# Side-chain edits in a minibinder against a DUF4240 protein

The target is a bacterial DUF4240 domain-containing protein.

Target sequence: MPSPLMDKAQFWQLIEASKNKKSDCQKQAAKLEKLLDKLSADEILGFENIFTSLLSESYRWDLWAVAYIVNGGCSDDGFEYFRYWLIAQGQTYFEAAIQNPERAADAARFEEAECEEIRYATCEPYQSKTGTPIDEVSDGLNYPAEPMGQPWNEEDLEALFPRLWKKFE

Starting binder sequence: SVRARYLAAIARMQRRLEQAQSDTRRGRFADRELRKLIRRFRQLVQGPRADTLSGQLFQRRLFQHIQRASQRFQFHQALYRARRQ

Predicted structure:
């Protein structure tokens, strides 16, 4: 497999530069798109592939439980958007959540820990530079059919995350 | 057009939501999820990026999400009706 076209430090610098004071997903996605438009097609593809790898790394039952609690329920699609939001919070936040899933809730407000729009920030810049949709050339999500870790039932969440459950009840 | 077809399907879903009833947590979540997603879709198609490549991809992906949420909503409505037999 070819080496990454962008390193993780560059990736996280772009995420950090895209953030705004109000944590507005739509504004962050628009800013990120502008930042990516300054880059080469190869660098944009590198950014896309790193984003995908982080989505795979965070595809875990324990993070899904936290997403379920903070968002008042969480479908497969909702969990994907939660992980977009988690990446959007930046490197320190993301890595803290990987080490301890309860930390994913630190900045979460009820039903607001989702950010679908940021996933599409690469699309217009890449297409305009190459004439090709980025999803035709990116690595894509290549993760297992099931999340890593131990599955849970809704009935178990209060016992698994009692303080988080109480906070978001 | 594709967008017109999405909006027609969404209008049918909204009529079902007007008649929704639930007595369980999962049923109430399915109702809230579908309403939230439909609201996001309407905002997206009314926004300045609706006709961009990114906006069109987002509309497609969001509509697929809405379809799955609608299936879960309808499942819970059927369960509610069955329990009232």
């Amino acid at each position: 497999m070819p080496s990454p076209l962008m390193d993780k430090a560059q990736f996280w610098q772009l995420i950090e530069a895209s953030k705004n004071k109000k944590s507005d997903c739509q504004k962050q996605a628009a800013k990120l798109e502008k930042l990516l438009d300054k880059l080469s097609a190869d660098e944009i593809l590198g950014f896309e592939n790193i984003f995908t790898s982080l989505l795979s790394e965070s595809y875990r039952w324990d993070l899904w439980a936290v997403a379920y609690i903070v968002n008042g329920g969480c479908s497969d699609d909702g969990f994907e958007y939660f992980r977009y939001w988690l990446i959007a919070q930046g490197q320190t936040y993301f890595e803290a959540a990987i080490q301890n899933p309860e930390r994913a809730a630190d900045a979460a407000r009820f039903e607001e820990a989702e950010c679908e729009e940021i996933r599409y920030a690469t699309c217009e810049p890449y297409q305009s530079k190459t004439g090709t949709p980025i999803d035709e050339v990116s690595d894509g999500l290549n993760y297992p059919a099931e999340p890593m870790g131990q599955p849970w039932n809704e009935e178990d969440l209060e016992a698994l995350f009692p303080r988080l459950w109480k906070k978001f009840e | 057009s594709v967008r017109a077809r999405y909006l027609a399907a969404i209008a049918r879903m909204q009529r079902r939501l007007e008649q929704a009833q639930s007595d369980t947590r999962r049923g109430r979540f399915a109702d809230r999820e579908l309403r939230k997603l439909i609201r996001r879709f309407r905002q997206l198609v009314q926004g300045p990026r609706a006709d961009t490549l990114s906006g069109q991809l987002f509309q497609r992906r969001l509509f697929q999400h809405i379809q799955r949420a609608s299936q879960r909503f309808q499942f819970h409505q059927a369960l509610y009706r069955a329990r009232r037999q």

All structures and binding effects described here are predicted by computation, and none has been measured.

1. The first variant is Phe29Leu/Arg49Tyr. Phe29, in the binder's second helix, rests on target Gly72 and Gly73, while Arg49, in the following loop, forms a salt bridge with target Glu33. The variant is a much poorer predicted binder than the starting design, which remains the baseline. No reliable pose emerges, though losing the charge pair is a plausible cost.

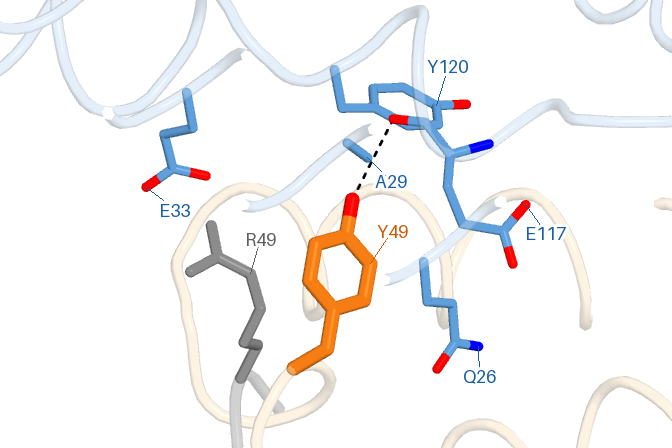
Arg49Tyr near target Glu33, Glu117 and Tyr120, with the old side chain gray, the new one orange and target residues blue. In every panel, a dashed line is a polar contact in that particular model; a bond that most other predictions lack is treated as absent in the text.

2. Glu33His/Leu53Arg alters the binder's own Glu33, which hydrogen-bonds to target Ser75, and third-helix Leu53, which lies against target Glu124 and Gln127. This variant is expected to be a far weaker binder and is dropped. Its placement is uncertain, so the fault could lie with either edit.

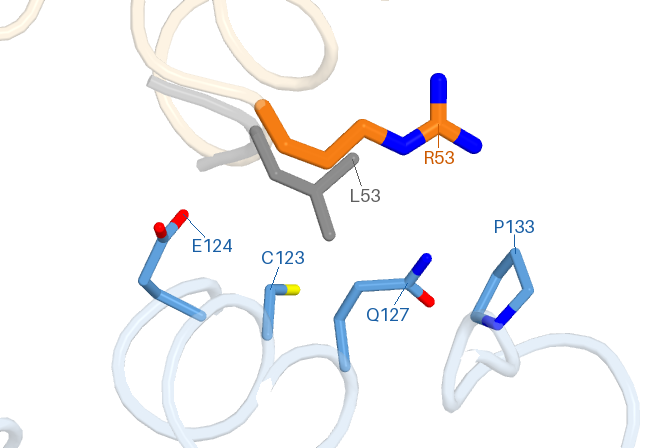
Leu53Arg, laid onto the baseline pose, with target Cys123, Glu124 and Gln127.

3. Leu57Ile/Arg61Tyr changes two third-helix residues that touch target Cys123 and Tyr120, respectively. The result is a poorer predicted binder, and the baseline stands. Without a dependable pose, there are no contacts to explain the loss.

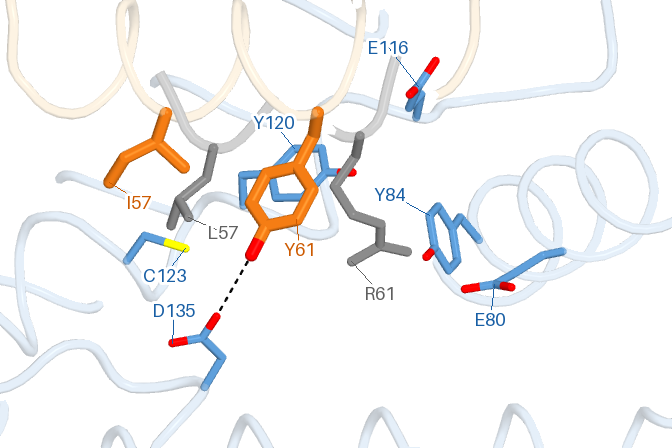
Arg61Tyr and Leu57Ile near target Glu116, Tyr120 and Cys123.

4. In Arg26Met/Ser54Asp, the binder's Arg26 starts out paired with target Glu154, and its Ser54 hydrogen-bonds to the backbone of target Tyr120. A much weaker binder is expected, so neither edit is kept. The pose is unresolved, but both edits make the binder more negative, which probably suits this acidic surface poorly.

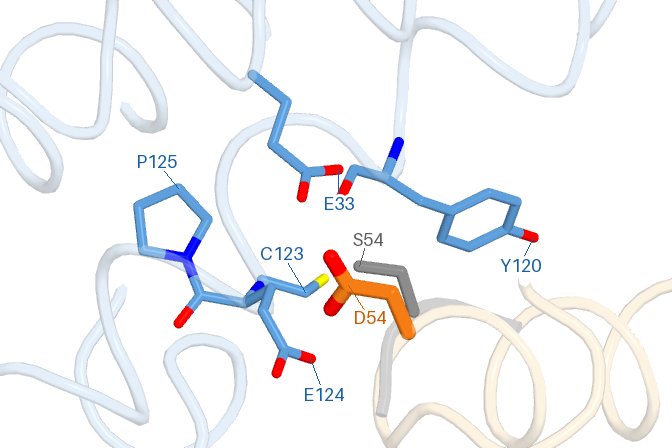
Ser54Asp, laid onto the baseline pose, with target Glu33, Tyr120 and Glu124.

5. Thr52Ser/Arg61Asp edits a loop threonine that only grazes target Glu124 and the arginine lying against target Tyr120. The variant is a better predicted binder and becomes the baseline. Binder Asp61 keeps the contact with Tyr120 and adds a hydrogen bond to it, while Ser52 remains marginal. Elsewhere, binder Arg40 gains a salt bridge to target Glu116. A carboxylate is a good partner for a tyrosine hydroxyl, which may explain the gain, although the two edits are not separated.

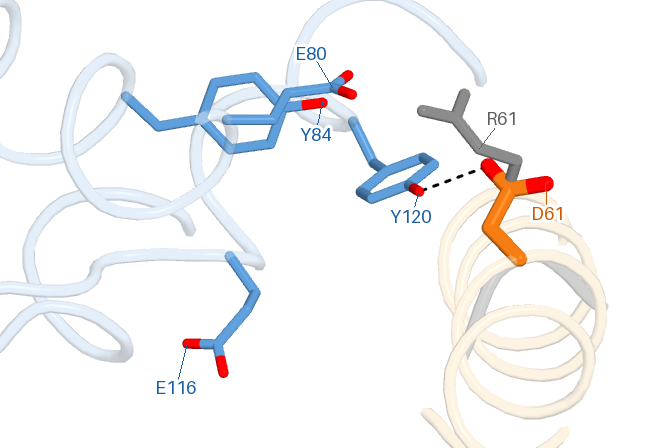
Arg61Asp with target Glu80, Tyr84, Glu116 and Tyr120.

6. Gln46Ala/Phe58Arg replaces a second-helix glutamine with no lasting target contact and a third-helix phenylalanine that covers target Glu116, Glu117 and Tyr120. This is a far better predicted binder, and both edits are carried forward. Arg58 still lies against Tyr120 and takes over the Glu116 salt bridge from binder Arg40. Binder Arg49 and Ser52 also engage target Glu124. Arginine probably suits a site that offers both an aromatic ring and carboxylates, though Ala46, which makes no steady contact, could help by favoring the helix.

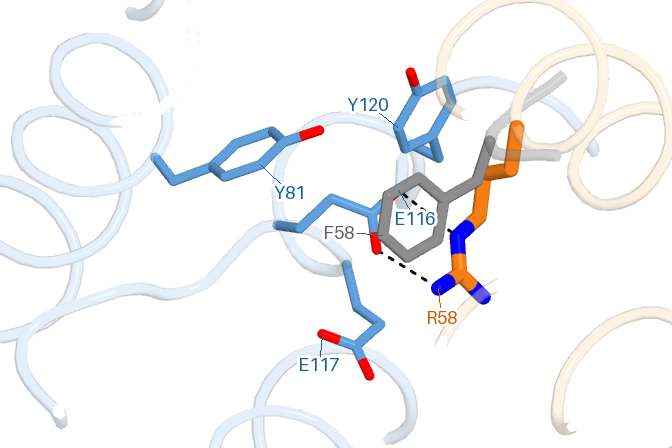
Phe58Arg with target Glu116, Glu117 and Tyr120.

7. Arg58Gln/Asp61Arg revisits the binder's salt bridge to target Glu116 and its hydrogen bond to target Tyr120. The variant is expected to be a weaker binder than the baseline and is set aside. Gln58 offers Glu116 only a neutral hydrogen bond, and Arg61 touches Tyr120 without bonding to it. The positive charge seems better placed at 58 than at 61.

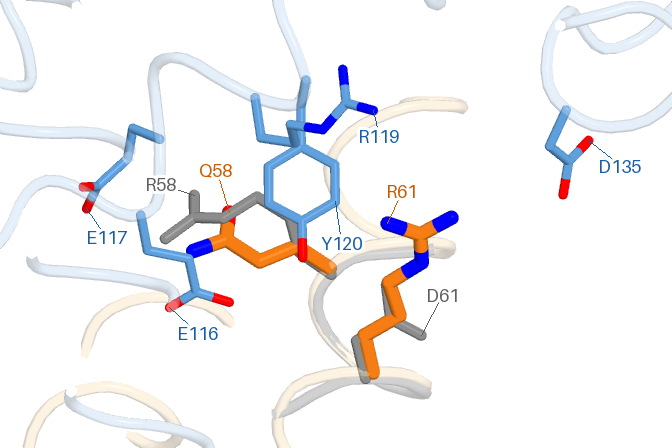
Arg58Gln and Asp61Arg with target Glu116, Glu117 and Tyr120.

8. The next variant is Arg32Lys/Arg60Pro. Second-helix Arg32 bonds to the backbone of target Gly72 and pairs with target Glu111, whereas third-helix Arg60 has no regular partner on the target. The pair gives a much poorer predicted binder and is discarded. No trustworthy pose is found. Proline lacks the amide hydrogen that a helix relies on, so it may distort the helix carrying binder Arg58 and Asp61.

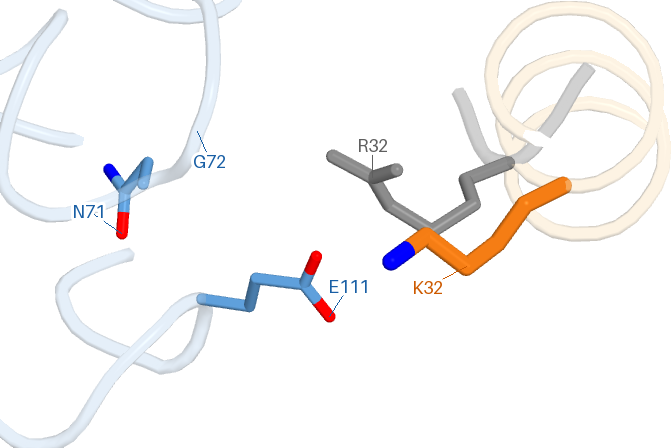
Arg32Lys, laid onto the baseline pose, with target Asn71, Gly72 and Glu111.

9. Phe29Ser/Arg32Lys combines the same lysine edit with replacement of the binder ring that now sits on target Gly73 and Cys74. The variant is a comparable predicted binder, and the baseline is unchanged. Ser29 hardly reaches the target loop, and Lys32 keeps the Glu111 salt bridge without the backbone bond. A new hydrogen bond from binder Arg72 to target Ser75 may compensate. Since lysine is tolerated here, proline is the likelier cause of the loss in variant 8.

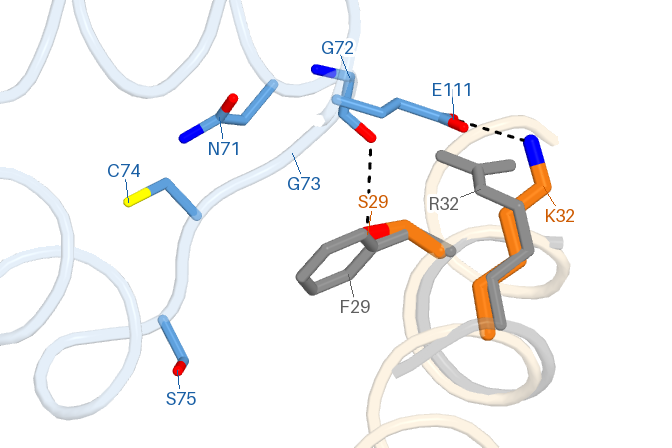
Phe29Ser and Arg32Lys with target Gly72, Gly73, Cys74 and Glu111.

10. Phe29Leu/Lys36Val changes that ring again, along with a second-helix lysine paired with target Glu114. It is expected to be a weaker binder and is not retained. Leu29 touches only Gly73, and Val36 just brushes Glu114. Because even serine is accepted at 29 in variant 9, the missing salt bridge is the more likely cost.

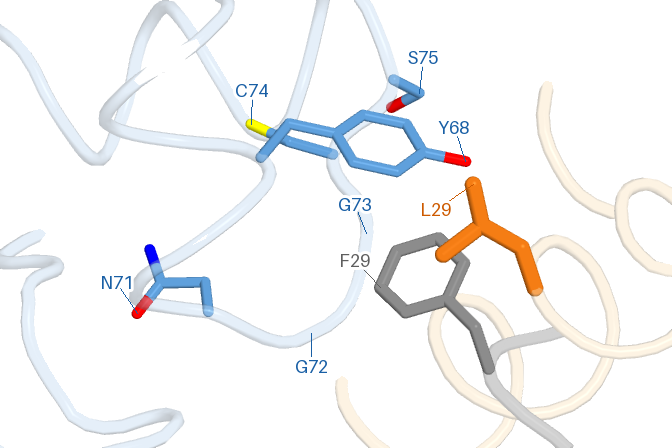
Phe29Leu with the target loop from Gly72 to Ser75.

11. Arg32Ser/His65Phe replaces the binder's link to target Gly72 and Glu111, together with a third-helix histidine that hydrogen-bonds to target Asp77 and Tyr81. A far poorer predicted binder results, leaving the baseline in place. The model cannot dock it with confidence. Serine lacks the reach and charge that arginine and lysine share, and phenylalanine may sit badly against Asp77.

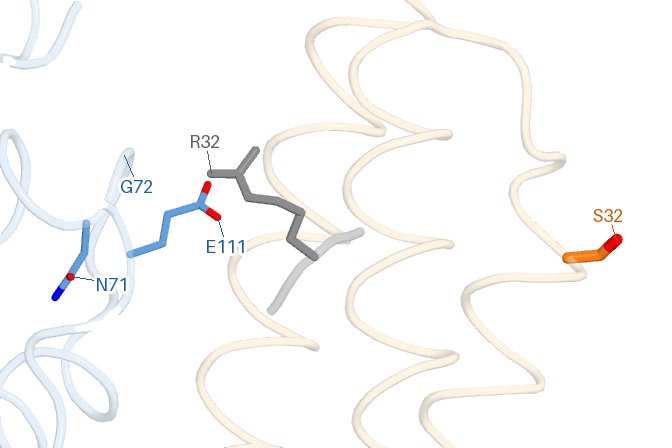
Arg32Ser, laid onto the baseline pose, with target Asn71, Gly72 and Glu111.

12. In the baseline, binder Arg25 leans on target Trp165 and binder Ser54 hydrogen-bonds to target Glu124. Arg25Phe/Ser54Asn is expected to be a much weaker binder, and the edits are dropped. Phe25 meets target Tyr68 and Glu154, while Asn54 bonds to target Glu33 and the backbone of Tyr120 and Glu124. A few neighboring contacts disappear, including the bond from binder Ser52, but the contacts do not account for so large a loss.

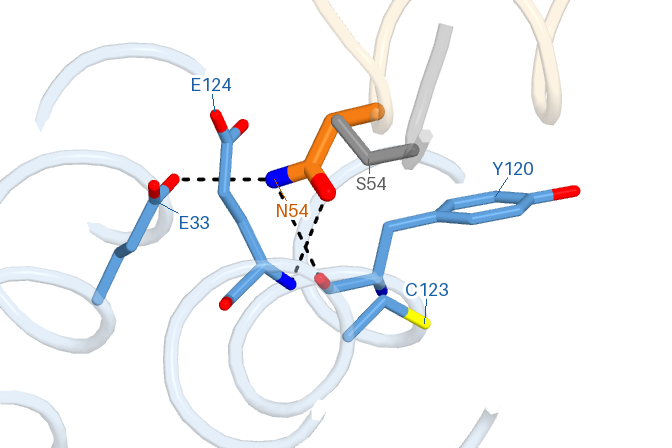
Ser54Asn with target Glu33, Tyr120, Cys123 and Glu124.

13. Ser52Thr/Arg58Phe restores two starting residues, replacing the serine bonded to target Glu124 and the arginine paired with target Glu116. This is a much poorer predicted binder, so the baseline holds. Thr52 has no steady contact, and Phe58 again covers the two glutamates without offsetting their charge. Binder Ala46 is still present, which suggests that Arg58 supplies most of the gain in variant 6.

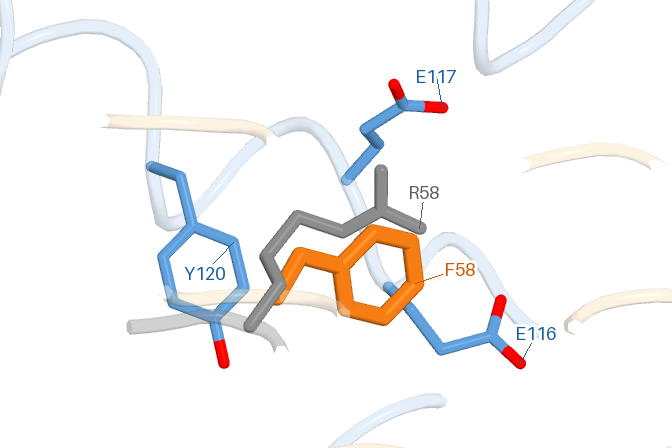
Arg58Phe with target Glu116, Glu117 and Tyr120.

14. Arg26Phe/Arg68Gln edits binder arginines in the second and third helices, paired with target Glu154 and Asp77, respectively. The expectation is a weaker binder, and neither edit is adopted. Phe26 only skims target Tyr68 and Glu154, and Gln68 loses touch with the target. The binder's Glu33 also gives up its bond to target Ser75 and sits close to Asp77. Two lost salt bridges and this repulsion probably explain the decline.

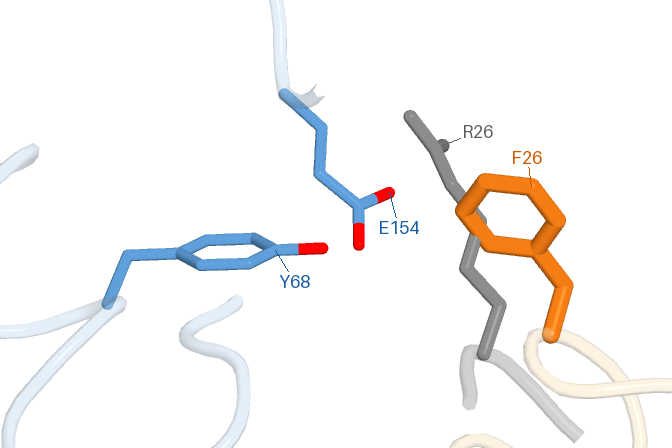
Arg26Phe with target Tyr68 and Glu154.

15. Leu53Val/His65Ala shortens two third-helix side chains. Leu53 lies on target Cys123 and Gln127, and His65 bonds to target Asp77 and Tyr81. The variant is a better predicted binder and becomes the baseline. Val53 keeps its backbone bond to target Glu124 and packs against all of Cys123, Glu124 and Gln127, while Ala65 simply touches Asp77. Binder Leu57 and Asp61 gain packing on target Cys123 and Tyr120. Smaller side chains may let the helix settle more snugly, outweighing several lost polar contacts, but neither edit can be credited alone.

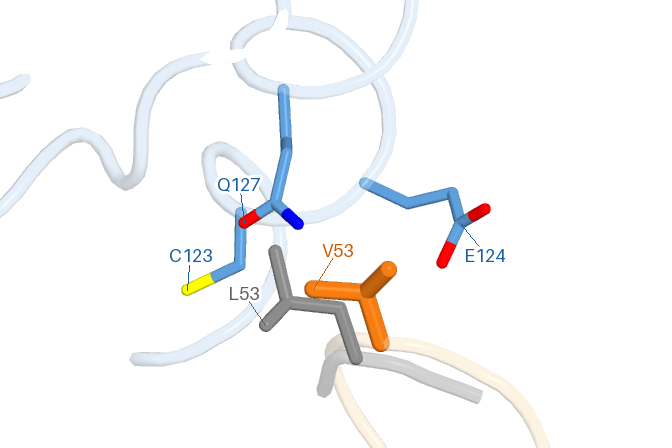
Leu53Val with target Cys123, Glu124 and Gln127.

The best design overall is variant 15, which carries Gln46Ala/Thr52Ser/Leu53Val/Phe58Arg/Arg61Asp/His65Ala. It has a confidently modelled interface and is a far better predicted binder than the starting design.

Final binder sequence: SVRARYLAAIARMQRRLEQAQSDTRRGRFADRELRKLIRRFRQLVAGPRADSVSGQLRQRDLFQAIQRASQRFQFHQALYRARRQ

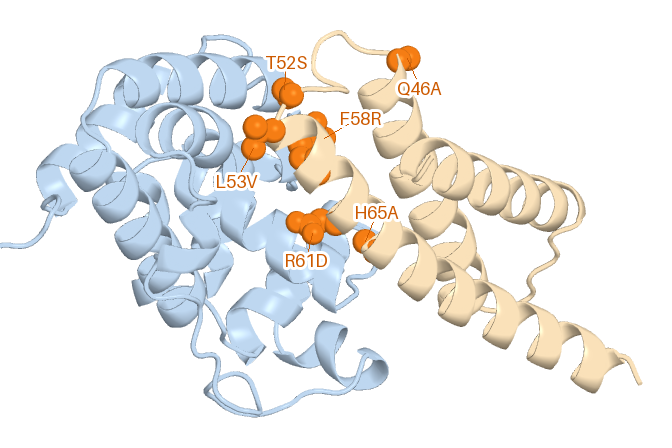
The final complex, with the target pale blue, the binder pale orange and side chains that differ from the start as orange spheres.

The predictions favor a binder that meets this target's carboxylates with long, positively charged side chains. The best-supported choice is binder Arg58, which pairs with target Glu116 while lying against Tyr120. Binder Arg26, Lys36 and Arg40, Arg49 and Arg68 add salt bridges to target Glu154, Glu114, Glu33 and Asp77, respectively. Position 32 accepts arginine or lysine beside the target's glycine loop, and position 29 appears more permissive. Position 61 departs from the preference for positive charge, with aspartate favored as a hydrogen-bonding partner for target Tyr120.

The remaining favored residues are mostly compact or nonpolar: binder Val53 and Leu57 around target Cys123, serine at 52 and 54, and alanine at 65. The predictions argue against replacing the salt-bridging residues with neutral ones, enlarging Ser54 or putting proline in the third helix. Since every edit comes paired with another, these preferences at individual positions remain inferences.